Target, a DUF2922 domain-containing protein from Clostridia: MEYTLSMTFLTEAGEKSTLSISGVKSTLTKDEVNTLMDTIISKNIFLTNSGDLVKKSGAQLTQREVTKYEVA

Starting antibody Fv, numbered sequentially along each chain: VH: EVQLLESGGGLVQPGGSLRLSCAASGFDLQVFLMTWVRQAPGKGLEWVSSIFGVLNMIYYADSVKGRFTISRDNSKNTLYLQMNSLRAEDTAVYYCAKINPLDTPIPSNNLWGRGTLVTVSS VL: DIQMTQSPSSLSASVGDRVTITCRASQSISSYLNWYQQKPGKAPKLLIYAASNLQSGVPSRFSGSGSGTDFTLTISSLQPEDFATYYCQQDYSFELTFGQGTKLEIK

Here is the predicted structure of the unmutated complex.
């Protein structure tokens, strides 16, 4: 089982920008995610082609499970 | 000005303890994968421990688990490595590193300090 | 635990040669592979991030390629200042791992 956190922001230009982190714990809380996203915005630590990230737009935690079948 | 500065290294006897510090400036350490990497004399790089503070995720190499503790003080923007029950094989230069936790590659995120020498010898 | 196997362990080459160093991961790491150069007494220096992206300030003779499990660092025309040890490192997992290193010696 692998969990990926996807965080969507609005940029200064009004575009949506998504940052993701793979391999996160399955037990993320709303507070942890909001704190991470708020810190990303307040510290302005990631540049985008559409300017700074200025507003939170959404977040989701995705679980991935892969079953491989041998085919002949 | 983005910097990492390690301190706290020195000479210690086997079984002893040291606490390493890594002072971060120019960025907030809690939103990066803050990492200790060591290098024994003449040897390769060995990952020791990492903390992704904002998500409270902490990891240790098997060789140090139970003996070393990684921690941080957000108010001082400082990373720590508490090293207990030290052994001769822990002798190394210890580097502090800032690692990008995101899947998206961002070229300025990886930064290394100059290192601090820990010598474990009788 | 993702093991990184680097080859060769050491290499001698002449100025102007094309040099290739390989790194193999024990499982797919997508493109989450960094290359570092380290000179004696210095901290490692990032050369290539995300398998193929050249870090700012690194000469264009350095390039990286690969994805999945097999990765390559290439120096297109070796210079005297390229004498160093090279490491690959995966950051696909938060439990980071390094290759064993490749010591590049200039003949």
């Amino acid at each position: 089982m692998e969990y990926t956190l996807s965080m969507t922001f609005l940029t200064e230009a009004g575009e949506k920008s998504t940052l993701s982190i793979s391999g996160v714990k399955s037990t993320l809380t709303k507070d942890e995610v909001n704190t991470l996203m708020d810190t990303i915005i307040s510290k302005n630590i990631f540049l985008t082609n559409s300017g700074d990230l200025v507003k939170k737009s959404g977040a989701q935690l995705t679980q991935r499970e892969v079953t491989k079948y041998e085919v002949a | 000005e983005v910097q990492l500065l390690e301190s706290g290294g020195g000479l210690v006897q086997p079984g002893g303890s040291l606490r390493l510090s890594c002072a971060a400036s120019g960025f907030d350490l809690q939103v990066f994968l803050m990492t200790w990497v060591r290098q024994a004399p003449g040897k390769g790089l060995e990952w020791v421990s990492s903390i992704f503070g904002v998500l409270n995720m902490i990891y240790y190499a098997d060789s140090v688990k139970g003996r070393f503790t990684i921690s941080r003080d957000n108010s001082k923007n400082t990373l720590y490595l508490q090293m207990n029950s030290l052994r001769a094989e822990d002798t190394a230069v210890y580097y502090c590193a800032k690692i990008n936790p995101l899947d998206t590659p961002i070229p300025s995120n990886n930064l290394w300090g100059r290192g601090t020498l820990v010598t474990v010898s009788s | 635990d993702i093991q990184m196997t680097q080859s060769p362990s050491s290499l001698s080459a002449s100025v102007g040669d094309r040099v290739t160093i390989t790194c193999r991961a024990s499982q797919s790491i997508s493109s989450y592979l960094n290359w570092y150069q380290q000179k004696p007494g210095k901290a490692p220096k990032l050369l290539i991030y995300a398998a193929s992206n050249l870090q700012s300030g690194v000469p264009s003779r350095f390039s990286g390629s690969g994805s999945g499990t097999d990765f390559t660092l290439t120096i297109s025309s070796l210079q005297p200042e390229d004498f160093a040890t090279y490491y690959c490192q995966q950051d696909y997992s938060f439990e980071l791992t390094f290759g064993q290193g490749t010591k590049l010696e200039i003949k």

All structures and effects described here are computed, and none rests on a binding measurement.

## Trial 1

Heavy D103N alters a CDR-H3 aspartate that lies along the target's S20–S22 strand, pairing backbones with S20 and hydrogen-bonding to both serines. Predicted binding is weaker, so the start remains the running best. The variant cannot be placed reliably, leaving no contacts to explain the cost of removing the charge.

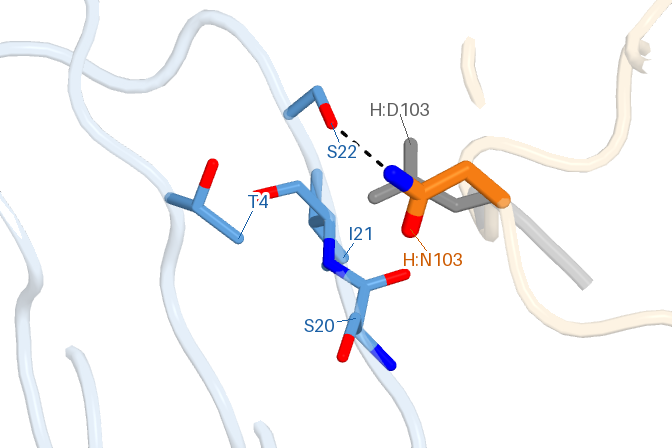
Heavy D103N beside target S20, I21 and S22, with the old side chain gray, the new one orange and target residues blue. Throughout, dashed lines are the polar contacts of just the one model drawn; the text counts only contacts that most of the models share.

## Trial 2

Heavy G53E changes a CDR-H2 glycine with no lasting target contact, and heavy L102F a CDR-H3 leucine resting on target L19, I21 and F46. The pair comes out far ahead in the prediction and becomes the running best.

Heavy F102 gives up target L19 but reaches the helix residue I40, while heavy E53 makes no steady contact. Heavy D28 gains a salt bridge to target K43, light Y32 hydrogen-bonds to target S22, and heavy F52 leaves target L36. The ring plausibly fills the hydrophobic space between strand and helix better, though neither substitution is tested alone.

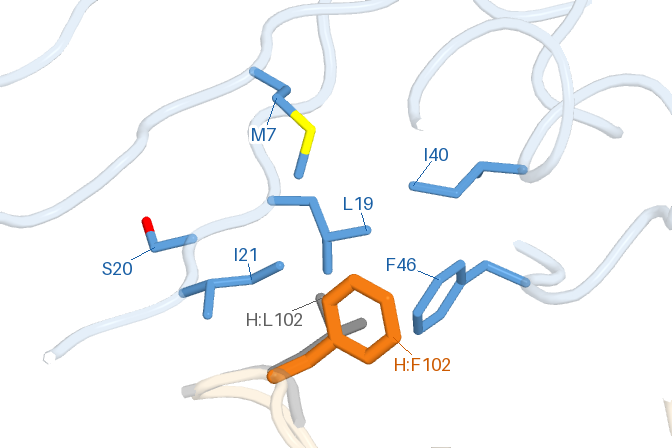
Heavy L102F among target L19, I21, I40 and F46.

## Trial 3

Heavy F102L replaces the ring touching target I21, I40 and F46, and heavy I106R replaces another neighbor of F46. Predicted affinity is much lower, and both are dropped. The leucine trades target I40 for L19, the arginine finds no stable partner, and light Y32 loses target S22. Thinner hydrophobic cover around target F46 is a likely cause.

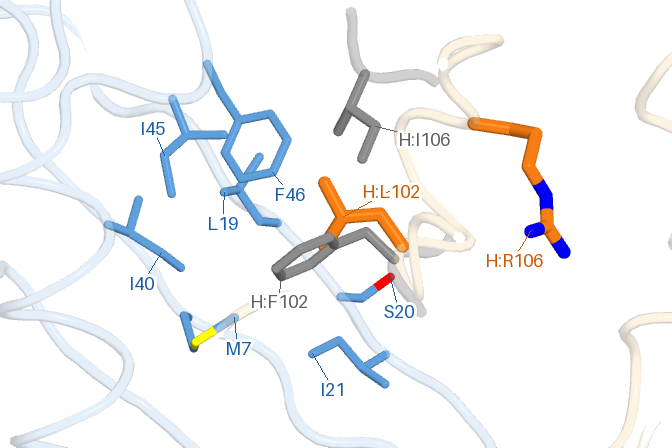
Heavy F102L and I106R near target I21, I40 and F46.

## Trial 4

Heavy P101Q changes a proline that grazes target I21 and S22, while heavy D103T changes the aspartate bonded to S20 and S22. Together they are expected to hurt, and the running best stays. The glutamine makes only glancing contact, and the threonine holds target S20 but loses the S22 bonds. That loss may matter, as may losing proline's stiffening of the loop.

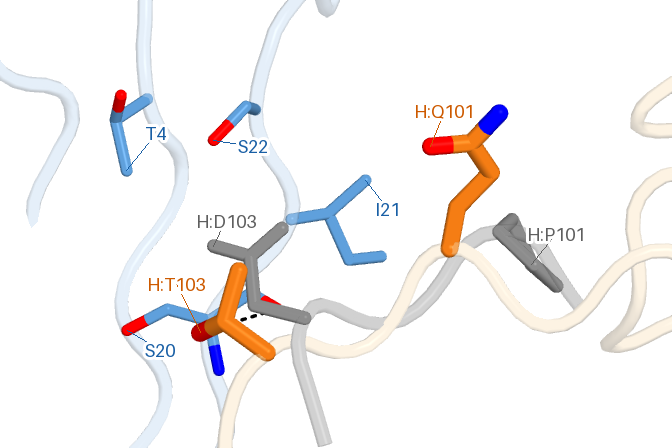
Heavy P101Q and D103T along target S20, I21 and S22.

## Trial 5

Heavy L55H changes a CDR-H2 leucine nestled against target L28, E32 and L36, with a backbone hydrogen bond to K25. Light Y92W enlarges a CDR-L3 ring touching target E2. The variant comes out far behind in the prediction and is set aside. Its binding mode is uncertain, but a polar ring may fit poorly between the target's leucines.

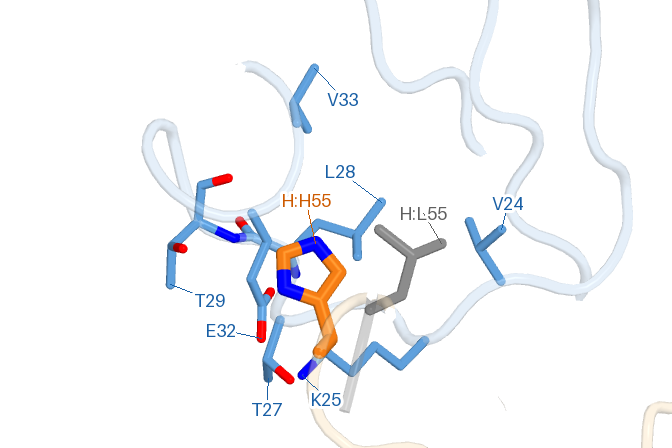
Heavy L55H near target K25, L28 and E32, overlaid on the earlier design's pose.

## Trial 6

Heavy L55Y alone changes the leucine lying against target L28, E32 and L36. Predicted binding is much weaker, so the leucine stays. No dependable complex emerges, but the loss belongs to this one substitution. The site probably favors a compact aliphatic side chain over a long, hydroxyl-tipped ring.

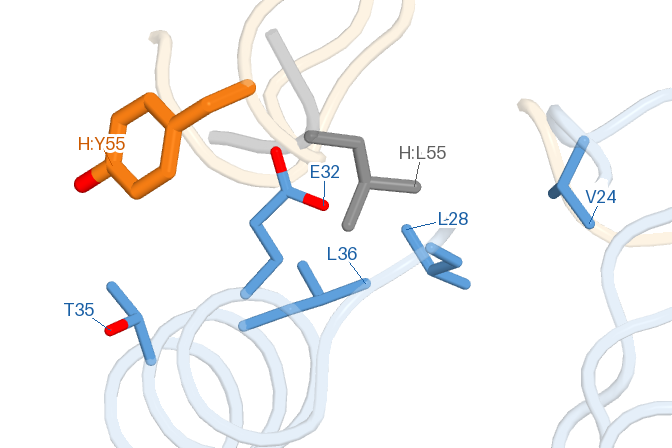
Heavy L55Y beside target L28, E32 and L36.

## Trial 7

Heavy F52E replaces a CDR-H2 ring on target I21, and light Y32H a CDR-L1 tyrosine that leans on and hydrogen-bonds to target S22. Predicted affinity is lower, and neither is kept. The glutamate only brushes target L36, the histidine keeps the bond without the close fit, and heavy N56 loses its bond to target E32. Reduced nonpolar contact with the strand may be responsible.

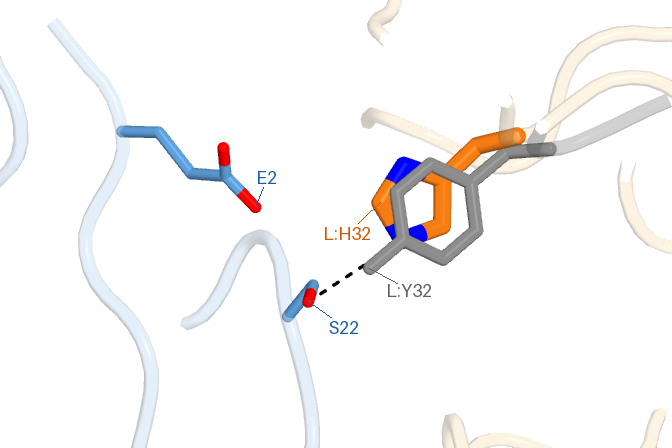
Light Y32H with target E2 and S22.

## Trial 8

Heavy F102L shrinks the side chain against target I21, I40 and F46, and light Y92I replaces the ring on target E2. This combination falls behind in the prediction, leaving the running best unchanged. The isoleucine merely skims the target. As in trial 3, the leucine misses target I40 and light Y32 loses target S22, suggesting that heavy F102 helps seat both chains.

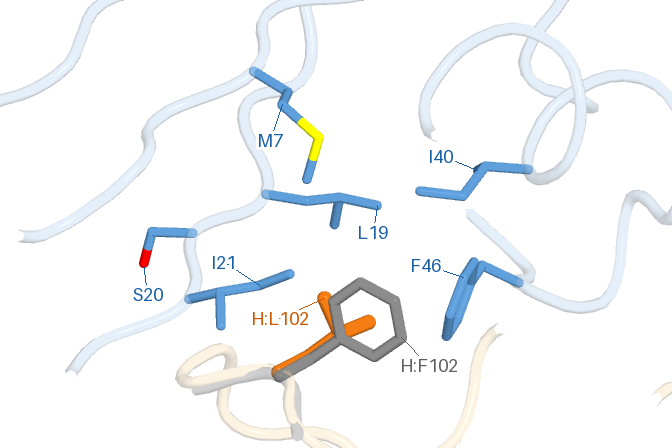
Heavy F102L amid target M7, L19, I21, I40 and F46.

## Trial 9

Heavy L55Q puts an amide where leucine meets target L28, E32 and L36, and heavy I106V shortens a side chain on target F46. They are expected to hurt a great deal and are discarded. The model settles on no trustworthy arrangement, though both could weaken hydrophobic contact.

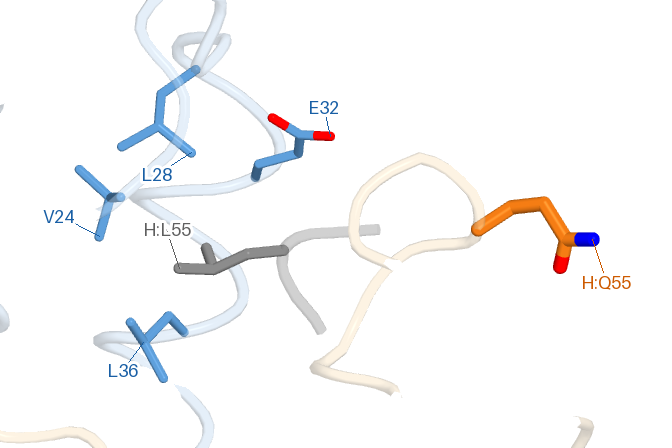
Heavy L55Q near target L28, E32 and L36, shown on the earlier design's pose.

## Trial 10

Heavy D28Y removes the CDR-H1 salt bridge to target K43, while heavy L55E replaces the leucine beside target L28, E32 and L36. Predicted binding is far weaker, and the running best stands. The new contacts are unresolved. Tyrosine cannot form the ion pair, and glutamate might be repelled by target E32.

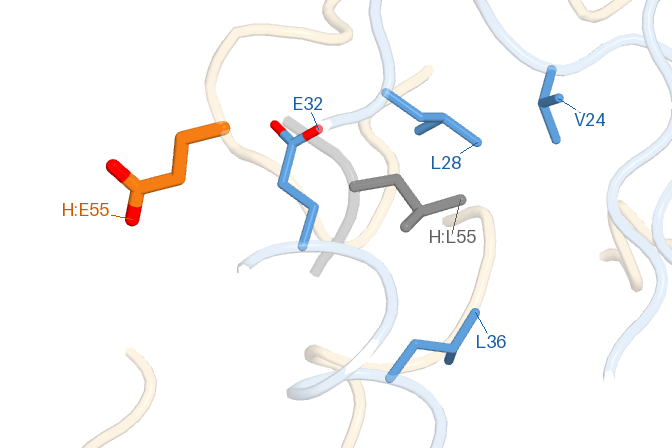
Heavy L55E by target L28, E32 and L36, laid onto the earlier design's pose.

## Trial 11

Heavy L55T changes the contact with target L28, E32 and L36, and heavy F102I the contact with target I21, I40 and F46. Predicted affinity is much lower, so neither carries forward. With no reliable geometry to inspect, one inference is that these smaller, beta-branched side chains underfill both hydrophobic sites.

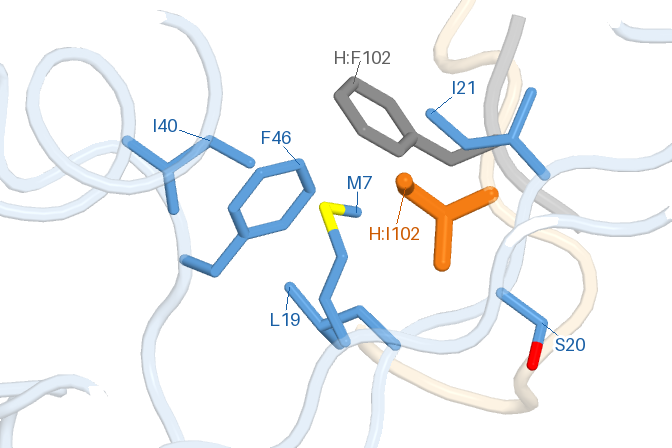
Heavy F102I facing target I21, I40 and F46.

## Trial 12

Heavy L55R replaces the leucine against target L28, E32 and L36, and heavy N56L the asparagine hydrogen-bonded to E32. The pair lands far behind in the prediction and is dropped. Its placement is unclear. Arginine could in principle pair with target E32, but that may not repay losing both leucine's fit and asparagine's bond.

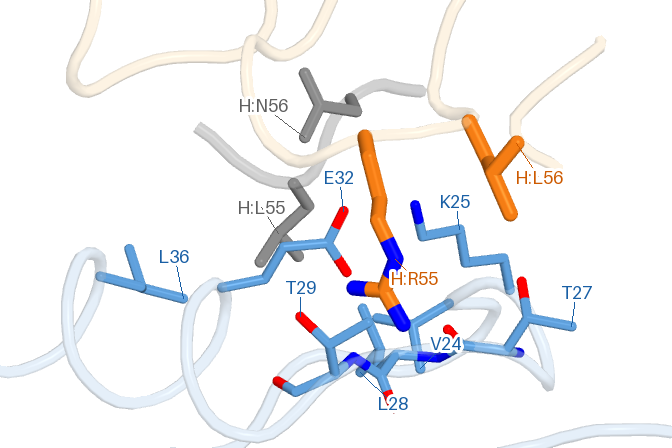
Heavy L55R and N56L near target L28, E32 and L36, superposed on the earlier design's pose.

## Trial 13

Heavy M57N changes a CDR-H2 methionine lying over target V24 and K25, and light F94H a CDR-L3 ring on target I21. Predicted binding is much weaker, and both original residues stay. The complex is too uncertain to read, but each substitution brings polarity to a largely nonpolar contact.

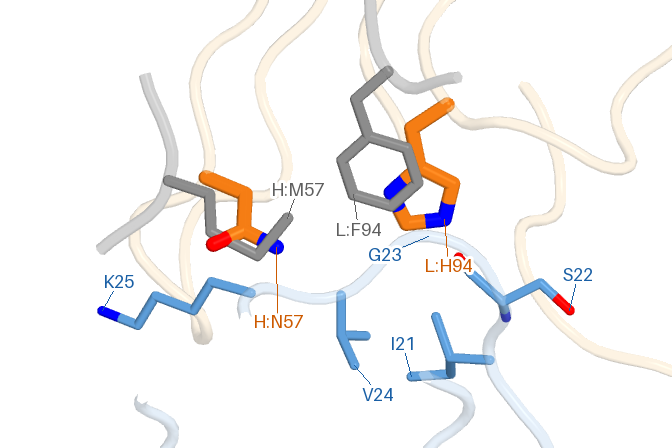
Heavy M57N and light F94H beside target I21, V24 and K25.

## Trial 14

Heavy F102Q replaces the ring against target I21, I40 and F46, and heavy T104K a threonine in faint contact with target L19. The variant is expected to hurt badly and is not retained. No convincing docking results, possibly because an amide and a charge suit this greasy surface poorly.

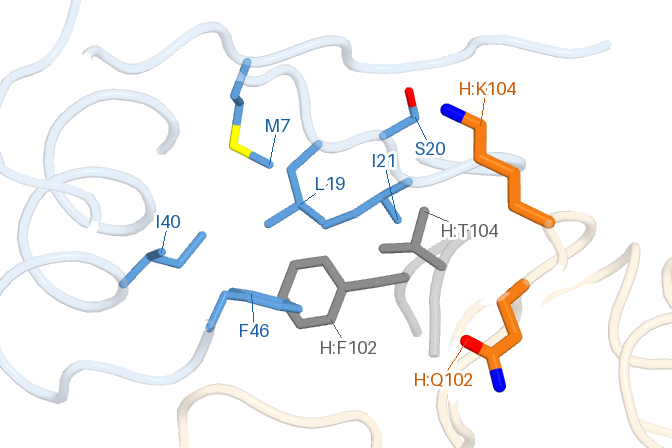
Heavy F102Q and T104K near target L19, I21, I40 and F46, placed on the earlier design's pose.

## Trial 15

Heavy M57F changes the methionine on target V24 and K25, and heavy D103H the aspartate bonded to target S20 and S22. Predicted affinity is far lower, so the running best holds.

The phenylalanine keeps methionine's partners, and the histidine keeps the backbone pairing but loses the bonds to target S22. Heavy L55 and N56 also lose their bonds to target K25 and E32. The bulkier rings may shift both loops, a cost that new contacts elsewhere do not offset.

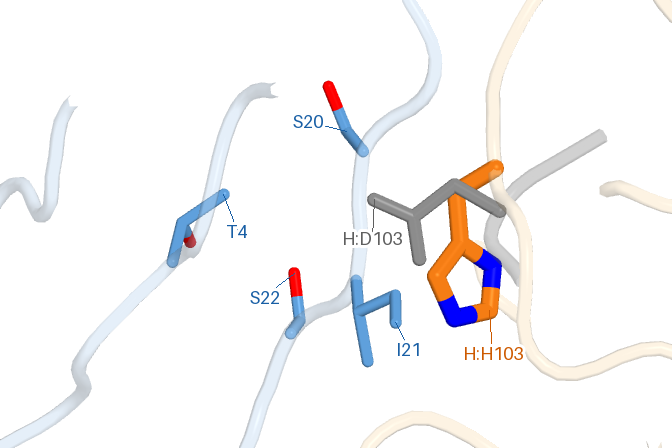
Heavy D103H alongside target S20, I21 and S22.

## Trial 16

Heavy D103N returns, now alongside heavy E53 and F102, replacing the aspartate bonded to target S20 and S22. Predicted binding is stronger, and this becomes the running best.

The asparagine keeps the backbone pairing and hydrogen-bonds to both serines, though it gives up the bond to target S22's backbone and the contact with I21. The contacts do not explain the reversal from trial 1. Perhaps the neighboring heavy F102 positions the loop so that a neutral amide fits well.

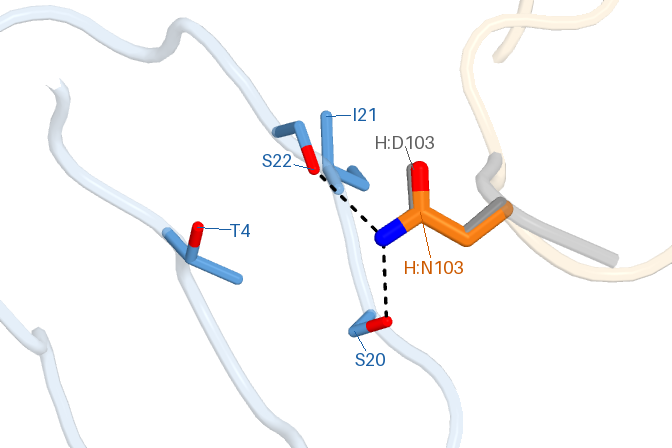
Heavy D103N next to target T4, S20, I21 and S22.

## Trial 17

Heavy F52W enlarges the ring resting on target I21. The variant comes out far behind in the prediction and is not kept. It has no well-defined bound position, and the indole may simply be too large for the space.

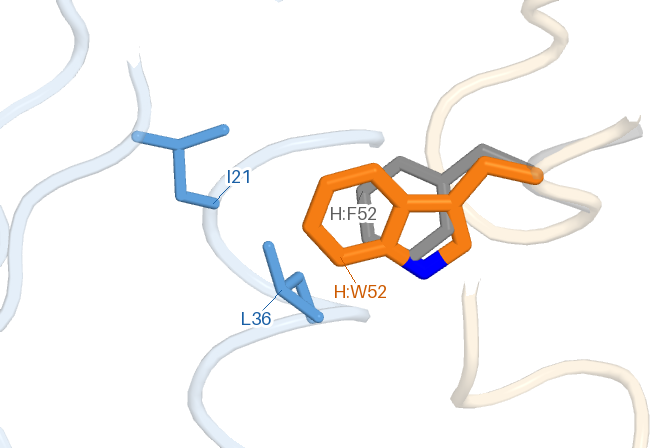
Heavy F52W with target I21 and L36.

## What the predictions favor

The overall best, from trial 16, carries heavy G53E, L102F and D103N: VH: EVQLLESGGGLVQPGGSLRLSCAASGFDLQVFLMTWVRQAPGKGLEWVSSIFEVLNMIYYADSVKGRFTISRDNSKNTLYLQMNSLRAEDTAVYYCAKINPFNTPIPSNNLWGRGTLVTVSS VL: DIQMTQSPSSLSASVGDRVTITCRASQSISSYLNWYQQKPGKAPKLLIYAASNLQSGVPSRFSGSGSGTDFTLTISSLQPEDFATYYCQQDYSFELTFGQGTKLEIK

Its predicted binding is much stronger than the start's, with moderate confidence in the modelled interface.

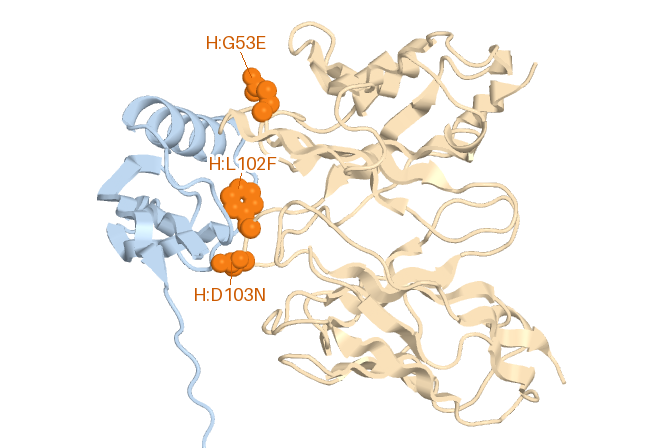
The final complex, with the target pale blue, the binder pale orange and side chains that differ from the start as orange spheres.

The predictions favor hydrophobic contact at two sites. Phenylalanine at heavy 102 reaches target M7, I21, I40, I45 and F46, flanked by heavy I106 on F46 and by heavy F52 and light F94 on I21. Leucine at heavy 55 fits against target L28 and L36, and every variant replacing it falls far behind, although only tyrosine is tested alone.

Around these sites, the target's S20–S22 strand favors a small hydrogen-bonding residue at heavy 103, with asparagine preferred only once heavy E53 and F102 are present. The best design also pairs heavy D28 with target K43, heavy N56 with target E32, and light Y92 with target E2, and rests heavy M57 on target V24 and K25. Support for these comes only from combined substitutions.

The predictions argue against larger rings at heavy 52 and 55 and, less directly, against smaller side chains at heavy 102 or polar and charged groups on the hydrophobic patches.